# Designing a nanobody against ferric uptake regulation protein

A glutamate on a helix of ferric uptake regulation protein, a bacterial regulator of iron uptake, offered its carboxylate to the starting nanobody's CDR2 loop.

Target: MLEHLKGKGLRWTRQRDVILENFIAAQKHISAQELYELVKKSSPEIGYATVYRCLNLFVDVGIAKERRFDEERVRYESAIFADHHDHLICTECGTIVEFEDERIEKLQDLIASGHGFAVTNHRLELYGKCPKCS

Starting nanobody: QVQLVESGGGLVQAGGSLRLSCAASGFTDRLLVTAWYRQAPGKEREWVAAIGTTSGGTRYADSVKGRFTISRDNAKNTVYLQMNSLKPEDTAVYYCNVVALTARLRLENYWGQGTQVTVSA

Modelled complex:
Amino acid sequence: MLEHLKGKGLRWTRQRDVILENFIAAQKHISAQELYELVKKSSPEIGYATVYRCLNLFVDVGIAKERRFDEERVRYESAIFADHHDHLICTECGTIVEFEDERIEKLQDLIASGHGFAVTNHRLELYGKCPKCS
Amino acid sequence: QVQLVESGGGLVQAGGSLRLSCAASGFTDRLLVTAWYRQAPGKEREWVAAIGTTSGGTRYADSVKGRFTISRDNAKNTVYLQMNSLKPEDTAVYYCNVVALTARLRLENYWGQGTQVTVSA
């Protein structure tokens, strides 16, 4: 893995450890701004641009996955905690509810199998109004 | 080779305190984050608290903020969970979780066997 970073002309730093630790310790889905707010609580010398660049590095090396829930916002989740959780997304306030239901998983497998697919990943997002916005 | 050993669980009256320990051994990778999770009978495992090895940054679930404190002793490679003002709803098996970064820059997830915490009314 150091060879992968050396191939990109990059060196692993203490700042990247701090950012990675905060990223892993945070909620499953986090924006660059939210991660920056967490990082600066313990390491105020680390700037937003550094956090953003580190997230892009984490995506590039496969430590993080990038998810887009709307045009204005990109969120990141750790690959180790990137379970196949499905999402309910409030179109009014942006609240995200994660859920997992065995019945949905079985139907997806059945449908994919019927079409001869070996599924490696899926994404299910349901958009609507949360109870507070109904 | 790699081991996580939890200890410090037991039976305690409501309002009491317990201190859980998670001792890590056999790791050659970089330990990034140690966390505590808990699982009550018939419920899903839930995250409780986490601490970063290098940053020292801590995070807590809302249900335990102000009552639980996570800390790390780097010399002993041990993480503690101080649980104060315990409530019956804190009754669960508590699991230690470590996320480590391998030399190949892969994240690895390790779990302990768990320690029972029972809080009587």

All structures and effects here came from computational prediction, and none was confirmed by experiment. Numbering is sequential along each chain, without an antibody scheme. Changed residues are the binder's, and their contact partners are the target's. Each variant was compared with its parent, the best design at that point.

## 1. A103P and R106K

In CDR3, Ala103 made a backbone hydrogen bond with Met1, while Arg106 had no stable partner. Upon these changes, the complex was predicted to form about as readily, and the parent stayed. Neither new residue held a contact. Proline cannot donate a backbone hydrogen bond, and the link to Met1 seemed dispensable.

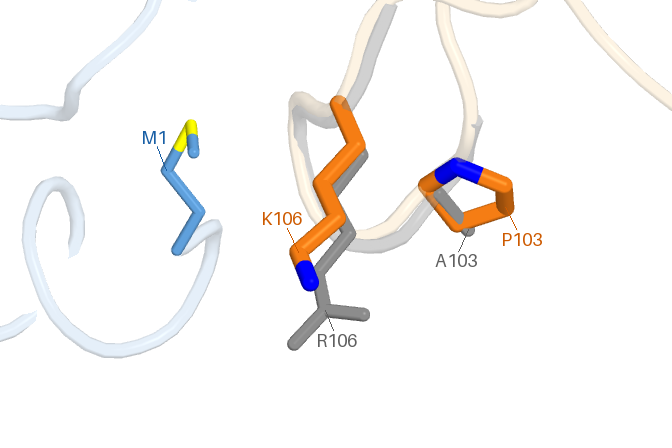
A103P and R106K near target Met1, with old side chains gray, new ones orange and target residues blue. Only one of the repeated predictions is pictured each time, with dashes for its possible hydrogen bonds; the description keeps to bonds found in a majority of the models.

## 2. R30F and N109V

Arg30 in CDR1 lay against Trp12 and formed a salt bridge with Asp17, while Asn109 touched Ile80. My read on the prediction: probably a large loss in affinity. No reliable pose emerged. Both replacements removed polar groups, but neither could be blamed alone.

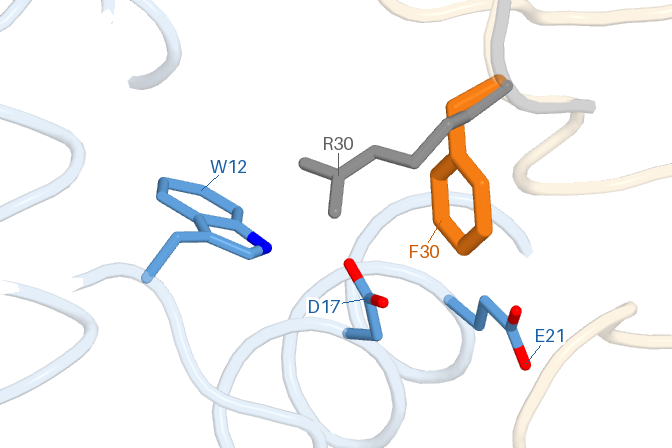
R30F overlaid on the parent's pose, with target Trp12, Asp17 and Glu21.

## 3. G52Y and R59D

In CDR2, Gly52 grazed Glu21, and Arg59 rested on Ala25 and Leu38. The pair appeared highly detrimental to predicted binding, and the binder found no convincing placement. Tyrosine may have crowded the loop, or aspartate may have suited its nonpolar neighbors poorly.

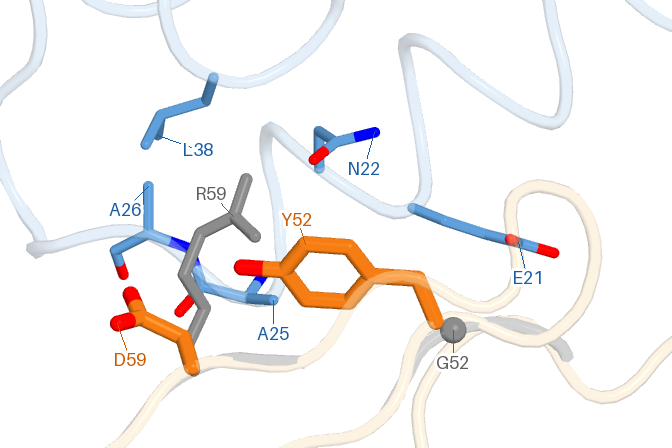
G52Y and R59D overlaid on the parent's pose, near target Glu21, Ala25 and Leu38.

## 4. T54R and L105Y

Thr54 touched Asp17 and hydrogen-bonded to Glu21 through both backbone and side chain, while Leu105 touched Met1. The sequence containing these changes was predicted to bind more loosely. Arg54 gained a salt bridge with Asp17, and Tyr105 reached Arg16 and Val61. These gains perhaps failed to repay the lost side-chain bond to Glu21.

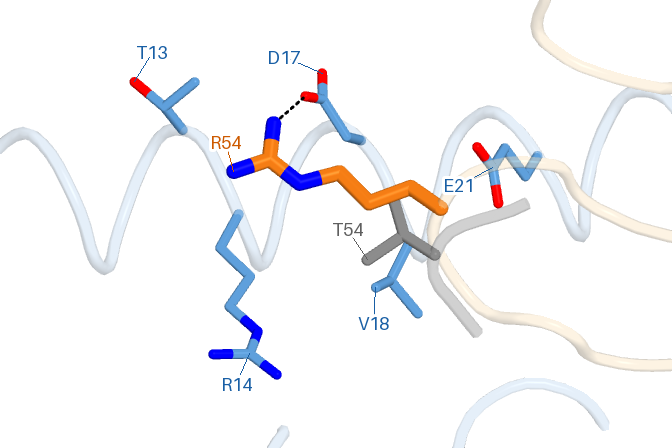
T54R beside target Asp17, Val18 and Glu21.

## 5. S55L and V99F

Ser55 touched Val18 and hydrogen-bonded to Glu21, while Val99 sat against Ile24 and Ile80. In this variant, the binder's modelled hold was far weaker, with no dependable pose. Losing the hydroxyl or adding bulk at either site could have been responsible.

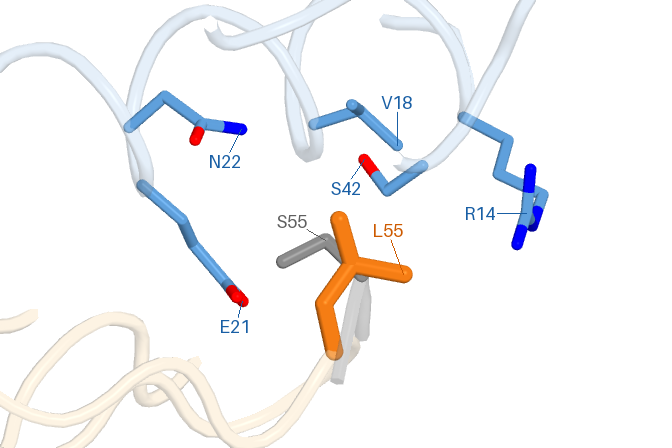
S55L among target Val18, Glu21 and Asn22.

## 6. T53V and L101A

Thr53 bonded to Glu21 through its backbone, and Leu101 leaned on Trp12. Upon these changes, the complex was predicted to form less readily. Val53 kept the backbone bond, but Ala101 no longer reached the target, making lost hydrophobic contact the likelier cause.

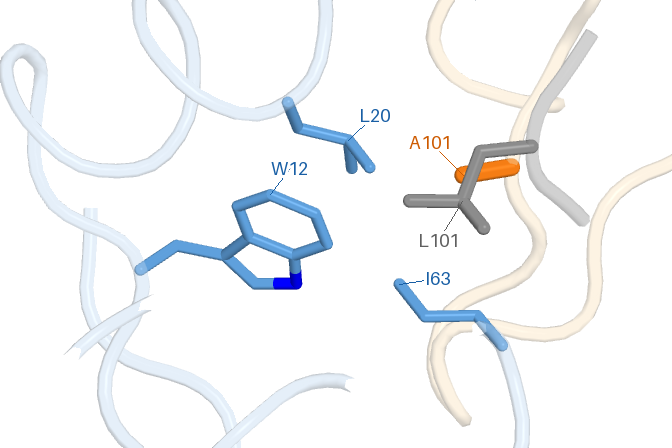
L101A near target Trp12, Leu20 and Ile63.

## 7. R30S and G52Y

Arg30 paired with Asp17 and touched Trp12, while Gly52 skimmed Glu21. My read: probably a steep fall in predicted affinity. As in the earlier G52Y variant, no credible pose appeared, suggesting little room for a ring there, although the salt bridge was also removed.

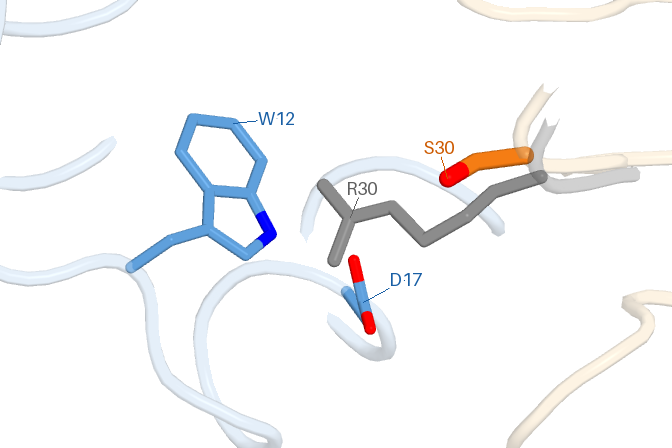
R30S overlaid on the parent's pose, with target Trp12 and Asp17.

## 8. A103G and L105D

Ala103 and Leu105 both contacted Met1. Replacing them appeared detrimental to modelled binding. Gly103 had no lasting contact, and Asp105 lay against Val61. Since position 103 had tolerated proline, a charge on a nonpolar surface was the likelier problem, though glycine may have loosened the loop.

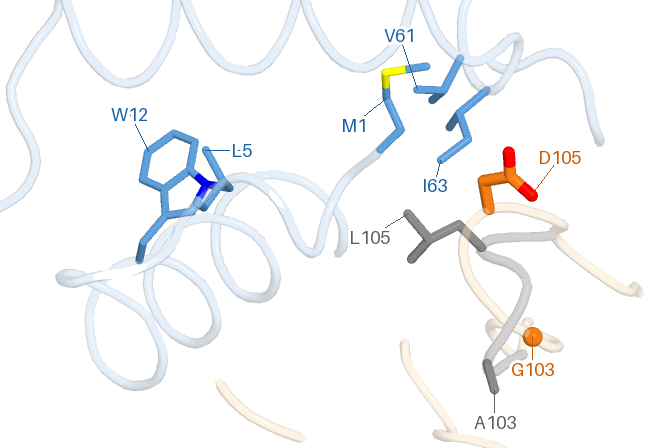
A103G and L105D near target Met1, Trp12 and Val61.

## 9. R30S and R59L

Arg30 contacted Trp12 and Asp17, while Arg59 spanned Ala25 and Leu38. The sequence containing both changes was predicted to bind more loosely. Ser30 lost touch with the target, and Leu59 kept only Ala25, so shorter reach plausibly hurt. A pose survived R30S here, strengthening the suspicion against G52Y.

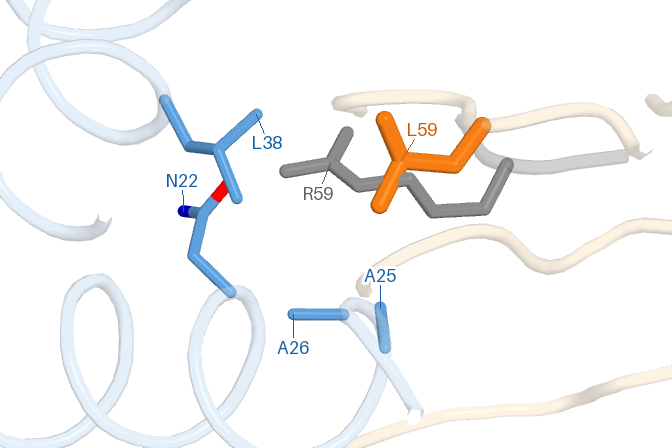
R59L beside target Ala25 and Leu38.

## 10. T54D and N109R

Thr54 engaged Asp17 and Glu21, and Asn109 met Ile80. In this variant, the predicted hold was much weaker. Arg109 extended to Phe81, but Asp54 put negative charge beside Asp17 and Glu21, a likely source of repulsion. Binder Leu32 and Leu107 also left target Ile24.

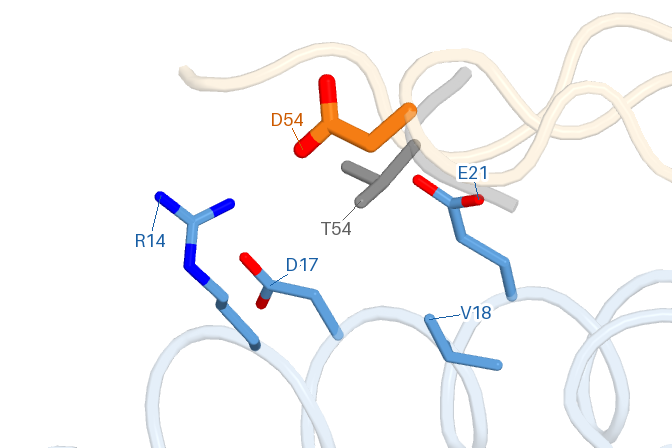
T54D near target Asp17, Val18 and Glu21.

## 11. R30K and E108Y

Arg30 lay on Trp12 and paired with Asp17, while Glu108 in CDR3 only brushed Ile80. Upon these changes, the complex was predicted to form more readily, and this variant became the parent.

Lys30 preserved the salt bridge, despite approaching positively charged Arg16. Tyr108 settled against Glu105 and Lys106 and hydrogen-bonded to Asp109. A ring can cover the aliphatic stems of charged side chains while its hydroxyl bonds to a carboxylate. This probably helped, although neither change was tested alone.

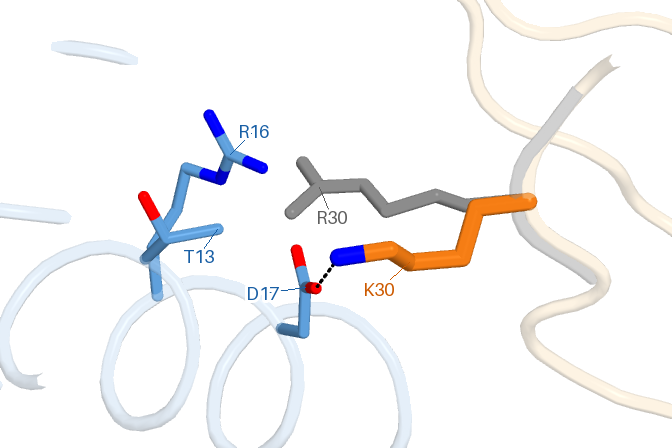
R30K with the old binder overlaid on the new pose, near target Thr13, Arg16 and Asp17.

## 12. G57L and N109Q

Gly57 in CDR2 had no regular partner, and Asn109 touched Ile80. My read on the prediction: probably a gain in affinity. Both changes were carried into the new parent.

Leu57 covered Glu21, Asn22 and Ala25. Gln109, one methylene longer than asparagine, hydrogen-bonded to the Ile80 backbone and lay against Ile80 and Phe81. Either the added surface or the amide's longer reach could have explained the gain.

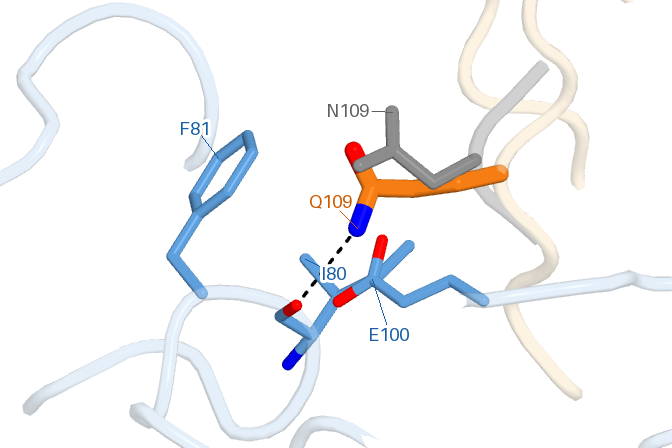
N109Q beside target Ile80, Phe81 and Glu100.

## 13. S55A and Y110R

Ser55 engaged Val18 and Glu21, while Tyr110 rested on Glu102 and hydrogen-bonded to Lys106. The changes appeared detrimental to predicted binding. Ala55 retained only its backbone bond to Glu21, Arg110 found no partner, and the binder shifted. Either missing hydroxyl may have helped to position it.

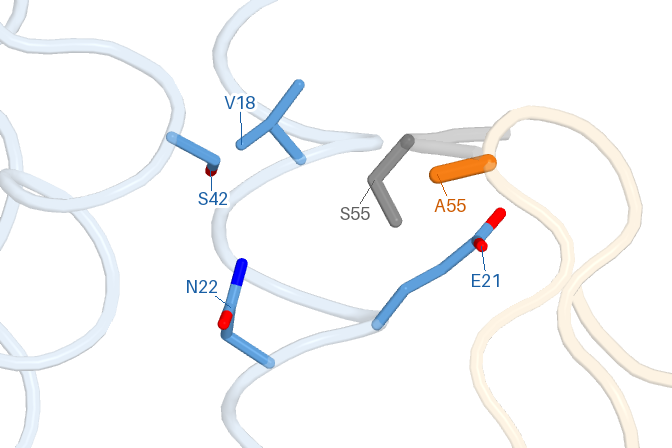
S55A near target Val18, Glu21 and Asn22.

## 14. L57W and Y108N

Leu57 covered Glu21, Asn22 and Ala25, while Tyr108 engaged Glu105, Lys106 and Asp109. The sequence containing these changes was expected to bind more loosely. Trp57 kept leucine's contacts and added a hydrogen bond to Asn22, but Asn108 merely grazed Ile80. Losing the tyrosine was the more plausible cost.

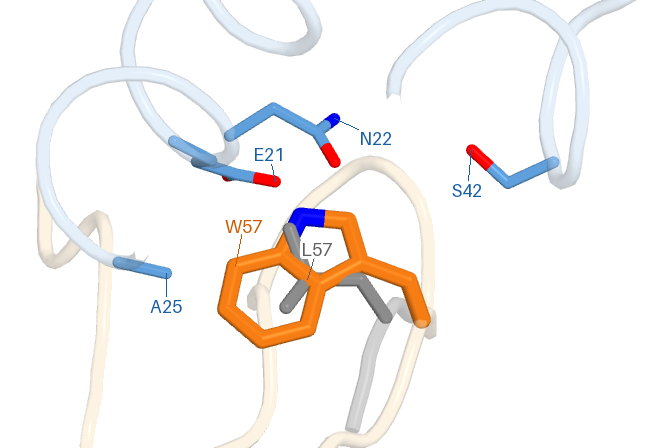
L57W beside target Glu21, Asn22 and Ala25.

## 15. L32H and L57Y

Leu32 in CDR1 touched Asp17, Leu20 and Glu21, and Leu57 touched Glu21, Asn22 and Ala25. In this variant, the computed hold was weaker. His32 added a hydrogen bond to Glu21, while Tyr57 traded Glu21 for Leu38. Binder Tyr37 lost its bond to target Gln27, and binder Arg59 left Ala25, so the rings may have disturbed the surrounding fit.

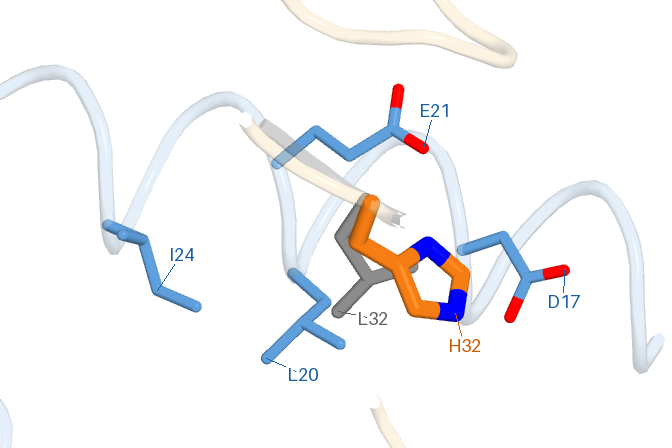
L32H among target Asp17, Leu20, Glu21 and Ile24.

## 16. T54S and Y110D

Thr54 contacted Asp17 and Glu21, and Tyr110 contacted Glu102 and Lys106. Upon these changes, the complex was predicted to form less readily. Ser54 still bonded to Glu21 but, lacking the methyl group, no longer touched Asp17. Asp110 made no lasting contact. Either loss could have mattered.

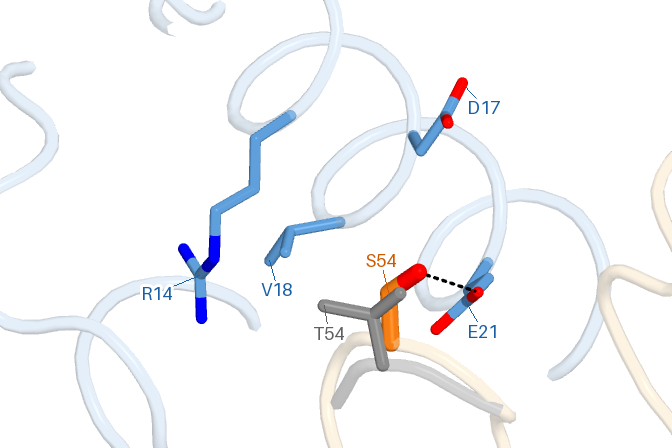
T54S near target Asp17, Val18 and Glu21.

## 17. V99P and Y108K

Val99 bridged Ile24 and Ile80, while Tyr108 met Glu105, Lys106 and Asp109. My read: probably a large drop in predicted affinity. Pro99 kept only Ile80, Lys108 found no partner, and the binder moved. Proline may have distorted the base of CDR3, compounding the tyrosine's loss.

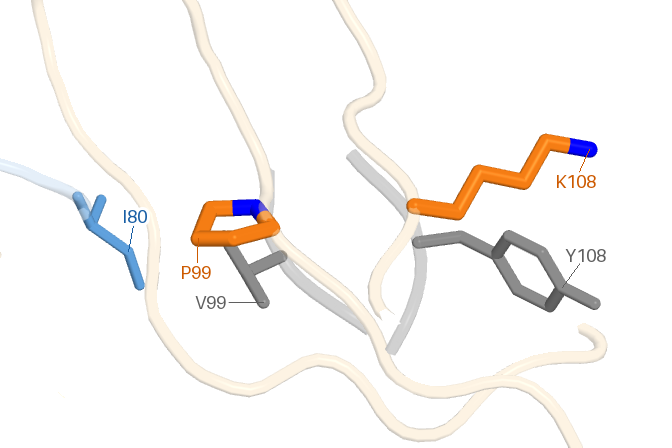
V99P and Y108K near target Ile80, with the old binder overlaid on the new pose.

## What the predictions favor

Variant 12 was the best overall, carrying R30K, G57L, E108Y and N109Q. It was predicted to bind better than the start, with moderate confidence in its interface.

Final nanobody: QVQLVESGGGLVQAGGSLRLSCAASGFTDKLLVTAWYRQAPGKEREWVAAIGTTSGLTRYADSVKGRFTISRDNAKNTVYLQMNSLKPEDTAVYYCNVVALTARLRLYQYWGQGTQVTVSA

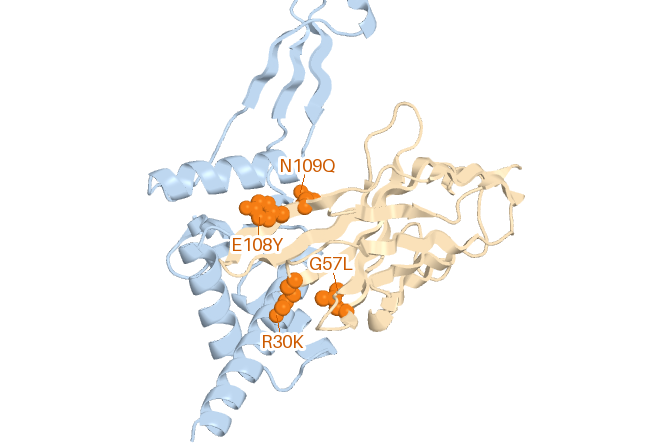
The final complex, with the target pale blue, the binder pale orange and changed side chains as orange spheres.

Because changes came in pairs, individual preferences remain inferences. Around target Asp17 and Glu21, the predictions favor a long positive side chain at binder position 30 and small hydroxyl-bearing residues at 54 and 55, supported by CDR2 backbone hydrogen bonds. Along the same helix and onto target Ile80, they favor aliphatic side chains: the binder's Leu32, Leu57, Val99 and Leu101. Binder Gln109 suits the Ile80 backbone, and tyrosines at 108 and 110 suit the charged helix from target Glu102 to Asp109.

The predictions argue against bulk at binder position 52, aspartate at 54 or 105, proline at 99, and trading established hydrophobic contact for an extra hydrogen bond.